The starting design is a 65-residue minibinder, two helices joined by an acidic loop, and it has no reliably predicted position on its target, the bacterial enzyme 2-C-methyl-D-erythritol 2,4-cyclodiphosphate synthase. All structures and outcomes here come from prediction rather than measurement, so real binding may differ.

Target sequence: MVKGKHDNIKITRKEDLPGETVVGNGFDVHRLVEGRKLILCGVEIPYDLGLFGHSDADVAAHALMDSILGAMGMGDIGRHFPDNDDNYKNADSMKLLASVKEMADYQRIVNVDITIVAEKPKLMNYIDDMETNIAKALDISEDSVNIKATTTEGLGFIGNKEGIAALATCTIIK

Starting binder sequence: SIPDQIIKNFLQFASKVLPKVKEFADDDDDDGDDDDEDEDEAIEMAIELLAIAAEIFINIAKNNQ

The two are predicted to dock like this:
């Protein structure tokens, strides 16, 4: 009989409830190819190769979006931004991330942890700008965003500079 | 509980890694039809990515004590 829109009747506000802490994770990988820009967490990084994909192929932003959607039980990026929908073709992944923030309807993000796995280029000089972009898109403190880069020490297609992967976790109060 | 959620999320992550890594390796194989070498590299890469992920999940668990 009663629907989920009875919040007005209960007079219970979201911020008045103790939130449930959940953890989400995401993983993505894209090929490195000629003729594309290399964009990671919204930062264009000077390099001879870039990531292949339908959007700007921001593999780290995509992994983060998957982690947020996963934490909230909402599936993955492909469900919400299908490759065959022209509204999202060429989309800026930072704008997609901001859209995920609005869709997910959580109380707050406690922490974001992103690991970018790439042999080259070196990413150290770009980490602070990446953290700024993620914090801005999610409207959270830069202190809540942690981004790291590592290699596979020459192992596999990442070590051969054929692709870049990203792993993301987030801790969310629903 | 947080430890239970962390374990569940790690297992979900692990179940995603190998198929994506294999998909990447299969698409880039233009030298021949030796699928055993591509599968071995995909498994080795997936193990490395899982080791990186395990360190992350352990740190989350320690920070949430």
């Amino acid at each position: 009989m009663v629907k989920g829109k009875h919040d007005n009747i209960k007079i219970t506000r979201k911020e008045d409830l103790p939130g449930e802490t959940v953890v989400g994770n995401g993983f993505d990988v894209h090929r490195l190819v000629e003729g594309r820009k290399l964009i990671l967490c919204g930062v264009e990084i000077p390099y001879d190769l870039g990531l292949f994909g339908h959007s700007d192929a921001d593999v780290a932003a995509h992994a983060l979006m998957d982690s947020i959607l996963g934490a909230m039980g909402m599936g993955d990026i492909g469900r919400h931004f299908p490759d065959n929908d022209d509204n999202y073709k060429n989309a800026d992944s930072m704008k997609l991330l901001a859209s995920v923030k609005e869709m997910a309807d959580y109380q707050r993000i406690v922490n974001v942890d992103i690991t970018i796995v790439a042999e080259k280029p070196k990413l150290m000089n770009y980490i602070d700008d990446m953290e700024t972009n993620i914090a801005k898109a999610l409207d959270i403190s830069e202190d809540s965003v942690n981004i790291k880069a590592t290699t596979t020490e020459g192992l596999g297609f990442i070590g051969n500079k054929e692709g870049i992967a990203a792993l993301a976790t987030c801790t969310i109060i629903k | 509980s947080i430890p239970d959620q962390i374990i569940k999320n790690f297992l979900q992550f692990a179940s995603k890694v190998l198929p994506k890594v294999k998909e990447f390796a299969d698409d880039d194989d233009d030298d021949g039809d030796d699928d055993d070498e591509d599968e071995d590299e995909a498994i080795e890469m997936a193990i490395e990515l899982l080791a990186i992920a395990a360190e992350i999940f352990i740190n989350i668990a320690k920070n949430n004590q």

Each variant is compared with the parent, the best design up to that point. Replacements are always in the binder.

Problem: What does Glu44 to Leu, in the second helix, do?

Solution: The variant ranks level with the parent, which stays. Trading an acid for a hydrophobic side chain leaves the binder's position unresolved.

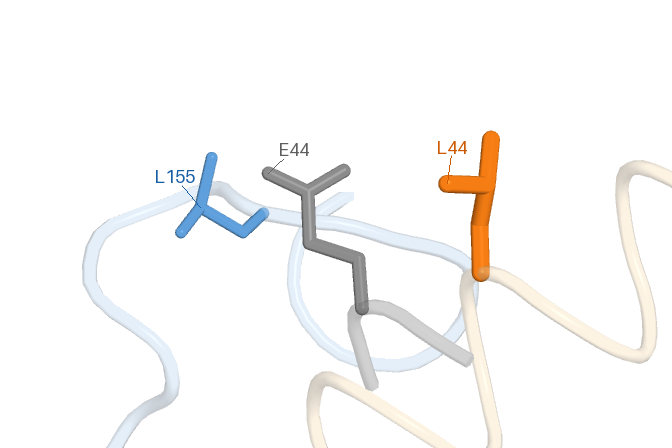
Glu44 to Leu near target Leu155, with the old side chain gray, the new one orange and target residues blue. Here and below, any dashes link polar atoms that lie close in one sampled model; the description keeps to bonds found in a majority of the models.

Problem: How do Leu49 to Phe and Ala53 to Ile fare together in the second helix?

Solution: They come out behind in the prediction. Both add bulk, but without a dependable pose there are no contacts to explain the loss.

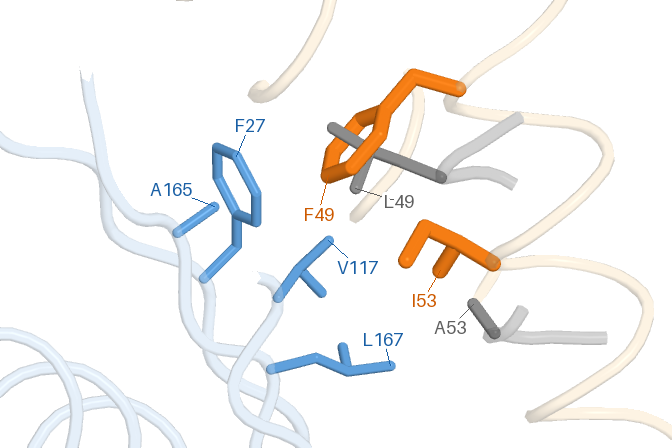
Leu49 to Phe and Ala53 to Ile, with target Phe27, Val117, Ala165 and Leu167.

Problem: What follows from Val17 to Phe, in the first helix?

Solution: This variant ranks lower. The binder's placement remains uncertain, so the reason is unknown.

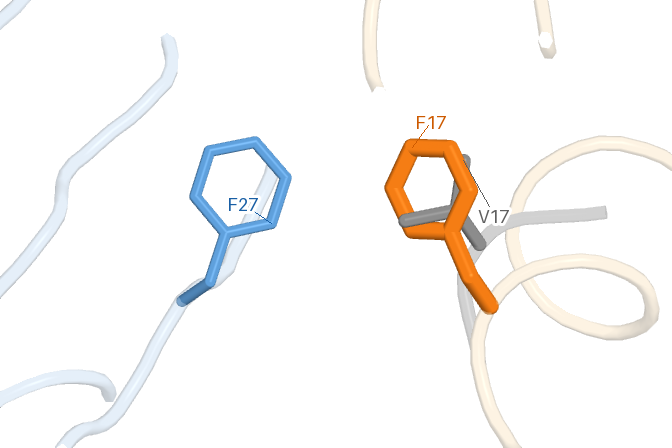
Val17 to Phe beside target Phe27, with the old binder laid onto the new pose.

Problem: How does Phe13 to Met, also in the first helix, compare?

Solution: It is a better predicted binder and becomes the parent. A defined pose appears, with Met13 against target Asn25, Gly26 and Leu167. A flexible hydrophobic chain may fit this strand surface more easily than a rigid ring.

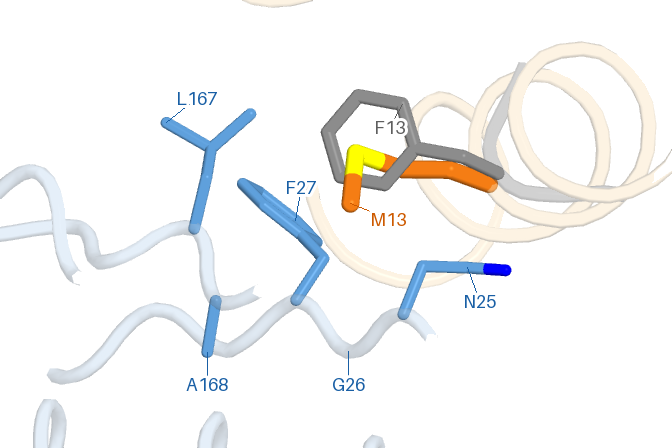
Phe13 to Met, with target Asn25, Gly26, Phe27, Leu167 and Ala168.

Problem: What happens with Lys16 to Thr, a turn further along?

Solution: The variant comes out far ahead in the prediction and is carried forward. Lys16 only grazed target Asn25, whereas Thr16 rests against target Phe27. Binder Asn9 gains packing on target Gly24 and a hydrogen bond to the Asn25 backbone, and binder Asp28 forms a salt bridge with target Arg31, although Met13 leaves target Gly26. The shorter side chain seems to let the helix settle along the strand.

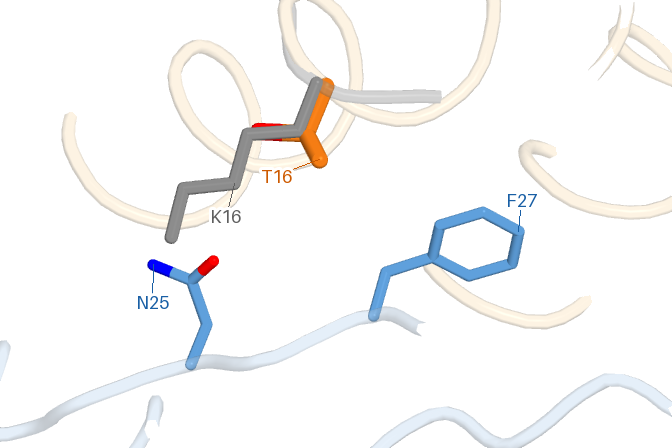
Lys16 to Thr, with target Asn25 and Phe27.

Problem: What is the effect of Met45 to Gln, in the second helix?

Solution: It ranks far lower. Like Met45, Gln45 touches target Gly156, Phe157 and Ile158, and it adds backbone hydrogen bonds to the last two, but it loses target Thr152. Despite other new contacts, binder Asn9 loses packing and a hydrogen bond at target Gly24 and Asn25. In this parent, the local gain may come at the first helix's expense.

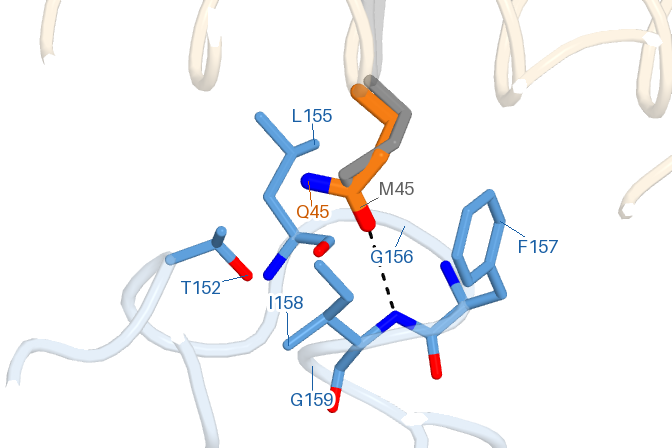
Met45 to Gln, with target Thr152 and Leu155 through Gly159.

Problem: How do Asp28 to Glu, in the loop, and Ile60 to Lys, in the second helix, fare together?

Solution: The ranking hardly moves, and the parent stays. Glu28 keeps both the salt bridge to target Arg31 and the potentially repulsive closeness to target Glu162. Lys60 retains the contact with target Thr169, reaches Val23 and hydrogen-bonds to Asn111 and Thr171. These extra contacts bring the pair no clear advantage.

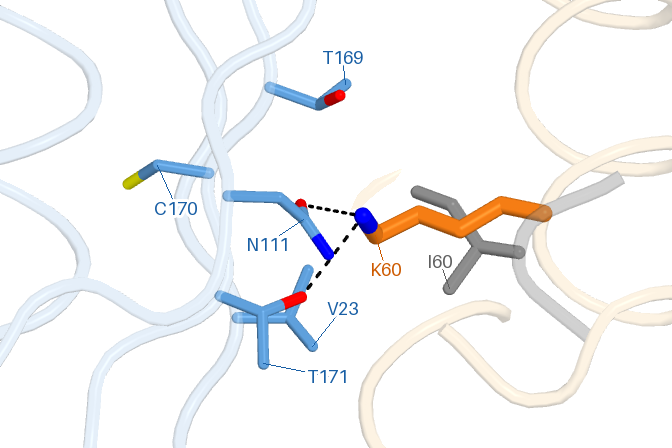
Ile60 to Lys, with target Val23, Asn111, Thr169, Cys170 and Thr171.

Problem: What does Met13 to Ser do in the first helix?

Solution: It gives a much poorer predicted binder. Met13 lay against target Asn25 and Leu167, and with serine the pose becomes unreliable. Serine is probably too small and polar to fill this space, while the earlier phenylalanine may have been the wrong shape.

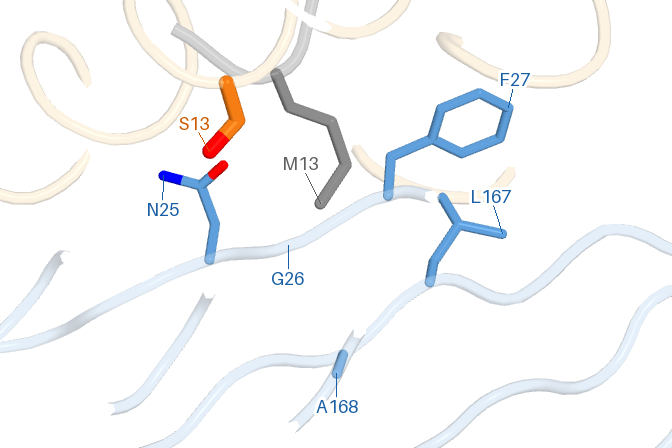
Met13 to Ser laid onto the parent's pose, with target Asn25 through Phe27, Leu167 and Ala168.

Problem: How does Val21 to Asn, in the first helix, turn out?

Solution: The variant falls far behind in the prediction. Val21 touched target Phe157, and its replacement leaves no trustworthy pose. A polar amide is likely a poor substitute against that aromatic ring.

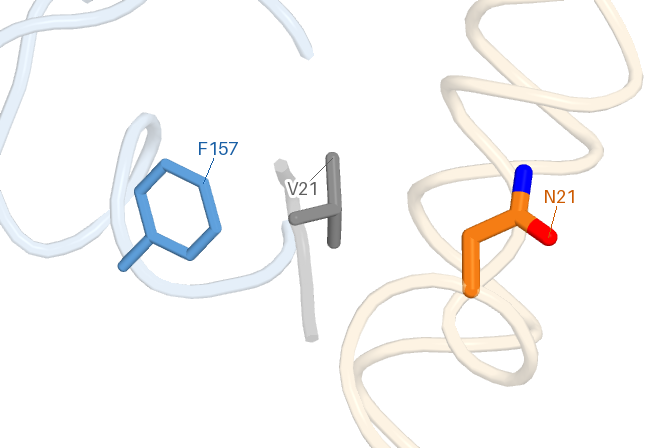
Val21 to Asn laid onto the parent's pose, with target Phe157.

Problem: What comes of Gln5 to Asn, near the binder's N terminus?

Solution: It ranks about the same and is not kept. Gln5 touched target Val22 and hydrogen-bonded to the backbone of Thr21 and Val23, while the shorter Asn5 only brushes Val23. Binder Ile2 and Asn9 also lose packing, so these contacts appear dispensable here.

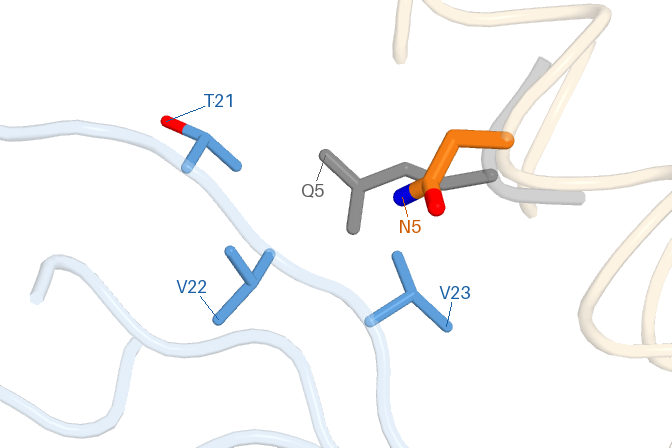
Gln5 to Asn, with target Thr21, Val22 and Val23.

Problem: What does Asp28 to Gly do in the binder's loop?

Solution: The prediction is essentially unchanged, and the parent stays. Glycine gives up the salt bridge to target Arg31 but also removes a negative charge near target Glu162, and the two effects may cancel. Binder Glu44 also picks up target Leu155.

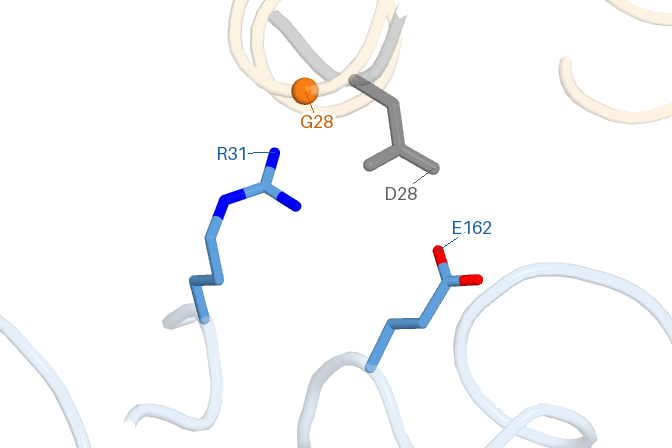
Asp28 to Gly, with target Arg31 and Glu162.

Problem: How does Leu49 to Thr, in the second helix, compare?

Solution: This variant ranks much lower. Leu49 sat against target Phe27 and Val117, and with threonine the model cannot place the binder with confidence. A shorter, more polar side chain probably leaves this hydrophobic patch poorly covered.

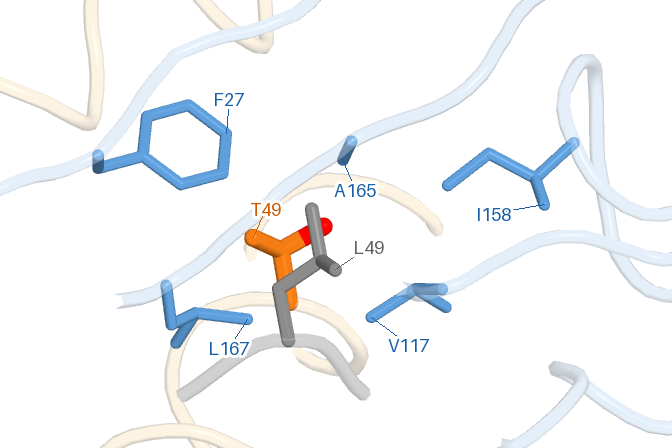
Leu49 to Thr laid onto the parent's pose, with target Phe27, Val117, Ile158, Ala165 and Leu167.

Problem: What follows from Phe24 to Ile, late in the first helix?

Solution: Predicted binding is far poorer. Phe24 spanned target Val29, Arg31, Phe157, Glu162 and Gly163, and Ile24 misses the last two. Although a few contacts form elsewhere, binder Thr16 loses target Phe27 and binder Asn9 loosens its hold. The site seems to need the ring's breadth as well as its hydrophobicity.

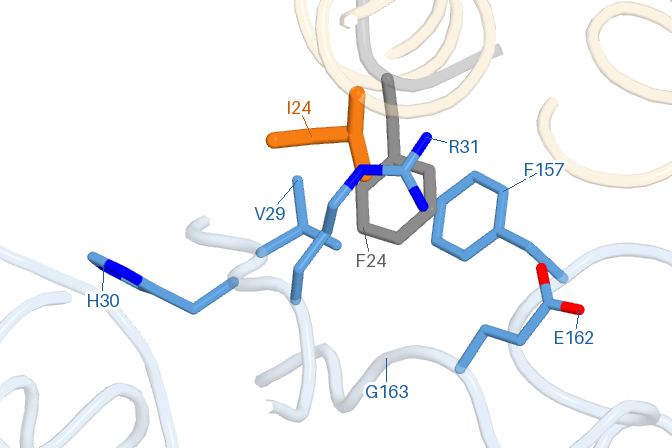
Phe24 to Ile, with target Val29, His30, Arg31, Phe157, Glu162 and Gly163.

Problem: What happens when Val17 to Ile is combined with Met45 to Gln, one in each helix?

Solution: The pair comes out ahead in the prediction and becomes the parent. Ile17 meets target Phe27, as valine did. Gln45 again trades target Thr152 for backbone hydrogen bonds to Phe157 and Ile158. Binder Glu41 gains contact with target Gly156 and the Phe157 backbone, though it nears the like-charged Glu162, and this time binder Asn9 keeps its contacts. Since Gln45 alone ranked far lower, the slightly larger Ile17 may help both helices sit well at once, but it is never tested alone.

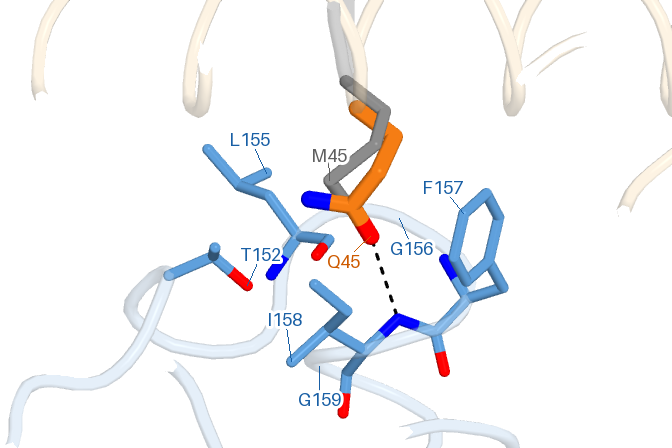
Met45 to Gln, with target Thr152 and Leu155 through Gly159.

Problem: How do Ile2 to Glu and Asn9 to Asp fare in the first helix?

Solution: Together they rank far lower. Glu2 loses isoleucine's contact with target Thr21. Asp9 loses the hydrogen bonds to the backbone of target Val23 and Asn25, plausibly because a carboxylate cannot donate as an amide does. Binder Gln5 also lets go of the strand. Either replacement, or both, could be responsible.

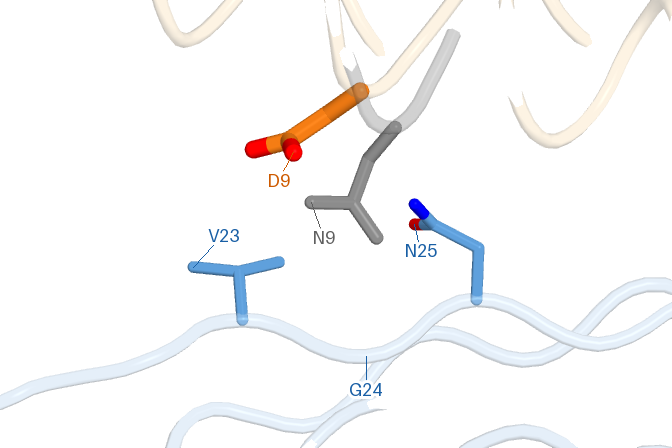
Asn9 to Asp, with target Val23, Gly24 and Asn25.

Problem: What do Gln5 to Asn and Val21 to Asn do together?

Solution: The result is a much poorer predicted binder. The parent's contacts with target Thr21 through Val23 and with Phe157 give way to an uncertain pose. The earlier single replacements point to Asn21 as the likely cause.

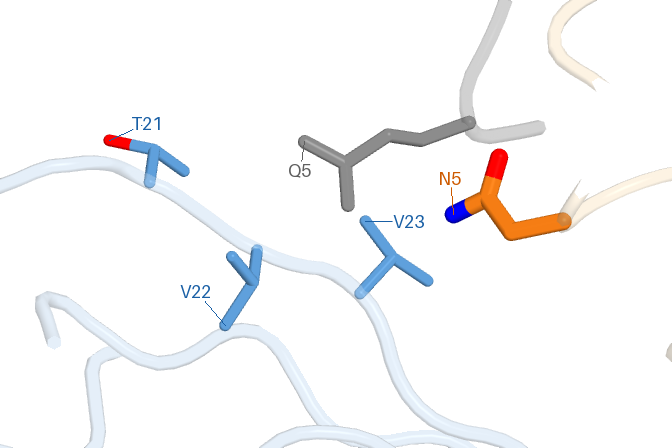
Gln5 to Asn laid onto the parent's pose, with target Thr21, Val22 and Val23.

Problem: What is the effect of Glu48 to Ile, in the second helix?

Solution: The variant ties with the parent, near enough, and is set aside. Both side chains lie against target Thr152 and Leu155, suggesting that glutamate's carbon stem already supplies the useful packing.

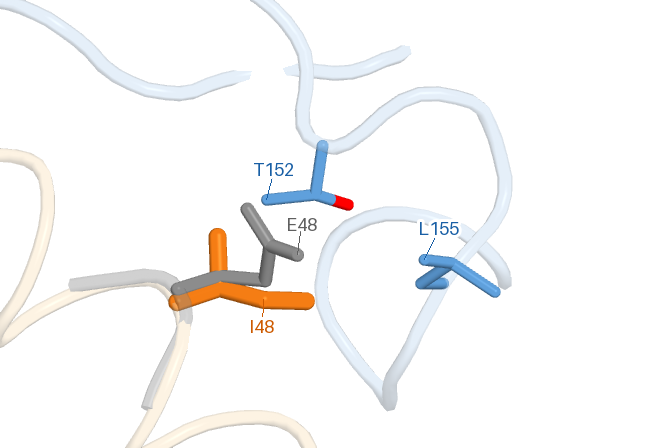
Glu48 to Ile, with target Thr152 and Leu155.

Problem: How do Asn9 to Ser and Glu41 to Lys, one in each helix, compare?

Solution: They rank about level with the parent, which is retained. Ser9 covers less surface but, unlike aspartate, still hydrogen-bonds to the target Val23 backbone. Lys41 makes no lasting contact, giving up glutamate's interactions with target Gly156, Phe157 and Asn160 along with its closeness to Glu162. Losses and relief from repulsion may offset each other.

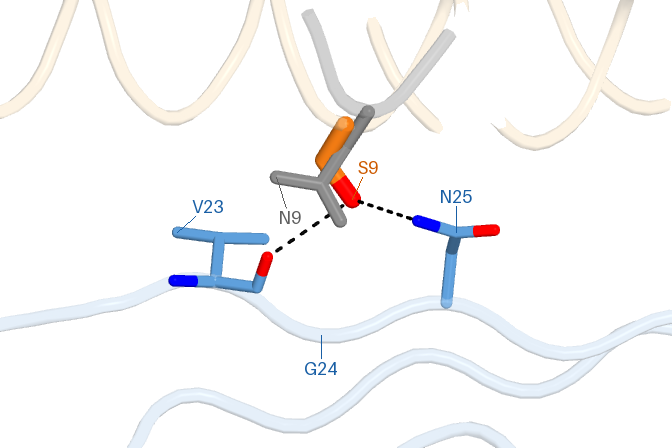
Asn9 to Ser, with target Val23, Gly24 and Asn25.

The best design overall carries Phe13 to Met, Lys16 to Thr, Val17 to Ile and Met45 to Gln. It ranks far above the start and has a confidently predicted interface.

Final binder sequence: SIPDQIIKNFLQMASTILPKVKEFADDDDDDGDDDDEDEDEAIEQAIELLAIAAEIFINIAKNNQ

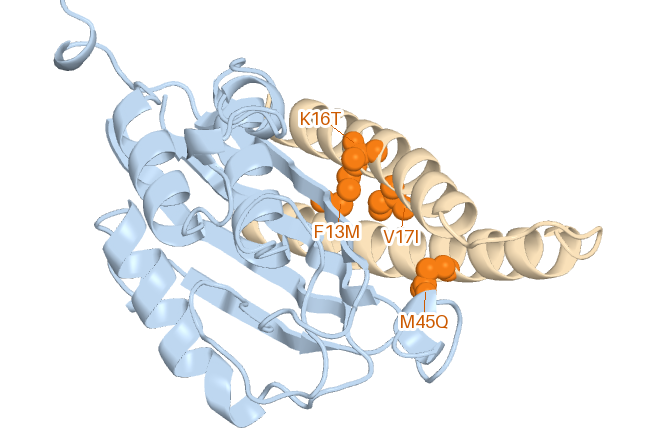
The final complex, with the target pale blue, the binder pale orange and the side chains that differ from the start as orange spheres.

The predictions favor hydrophobic coverage of the target's strands and nearby Phe157, using side chains of well-matched size. On the binder, that means flexible Met13 against target Leu167, compact Thr16 and Leu49 against Phe27, Val21 against Phe157, and a broad Phe24 ring between Val29 and Gly163. Binder Ile52, Ile56 and Phe57 extend this surface over target Val117, Leu167 and Thr169, though they are untested.

Polar contacts are favored where they meet target backbone: a neutral hydrogen-bond donor at binder position 9, and Gln45 when accompanied by Ile17. Binder positions 5, 28, 41, 48 and 60 appear more tolerant. The predictions argue against small or polar replacements at 13, 21 and 49, against losing the ring at 24, and against placing acids at 2 and 9 together.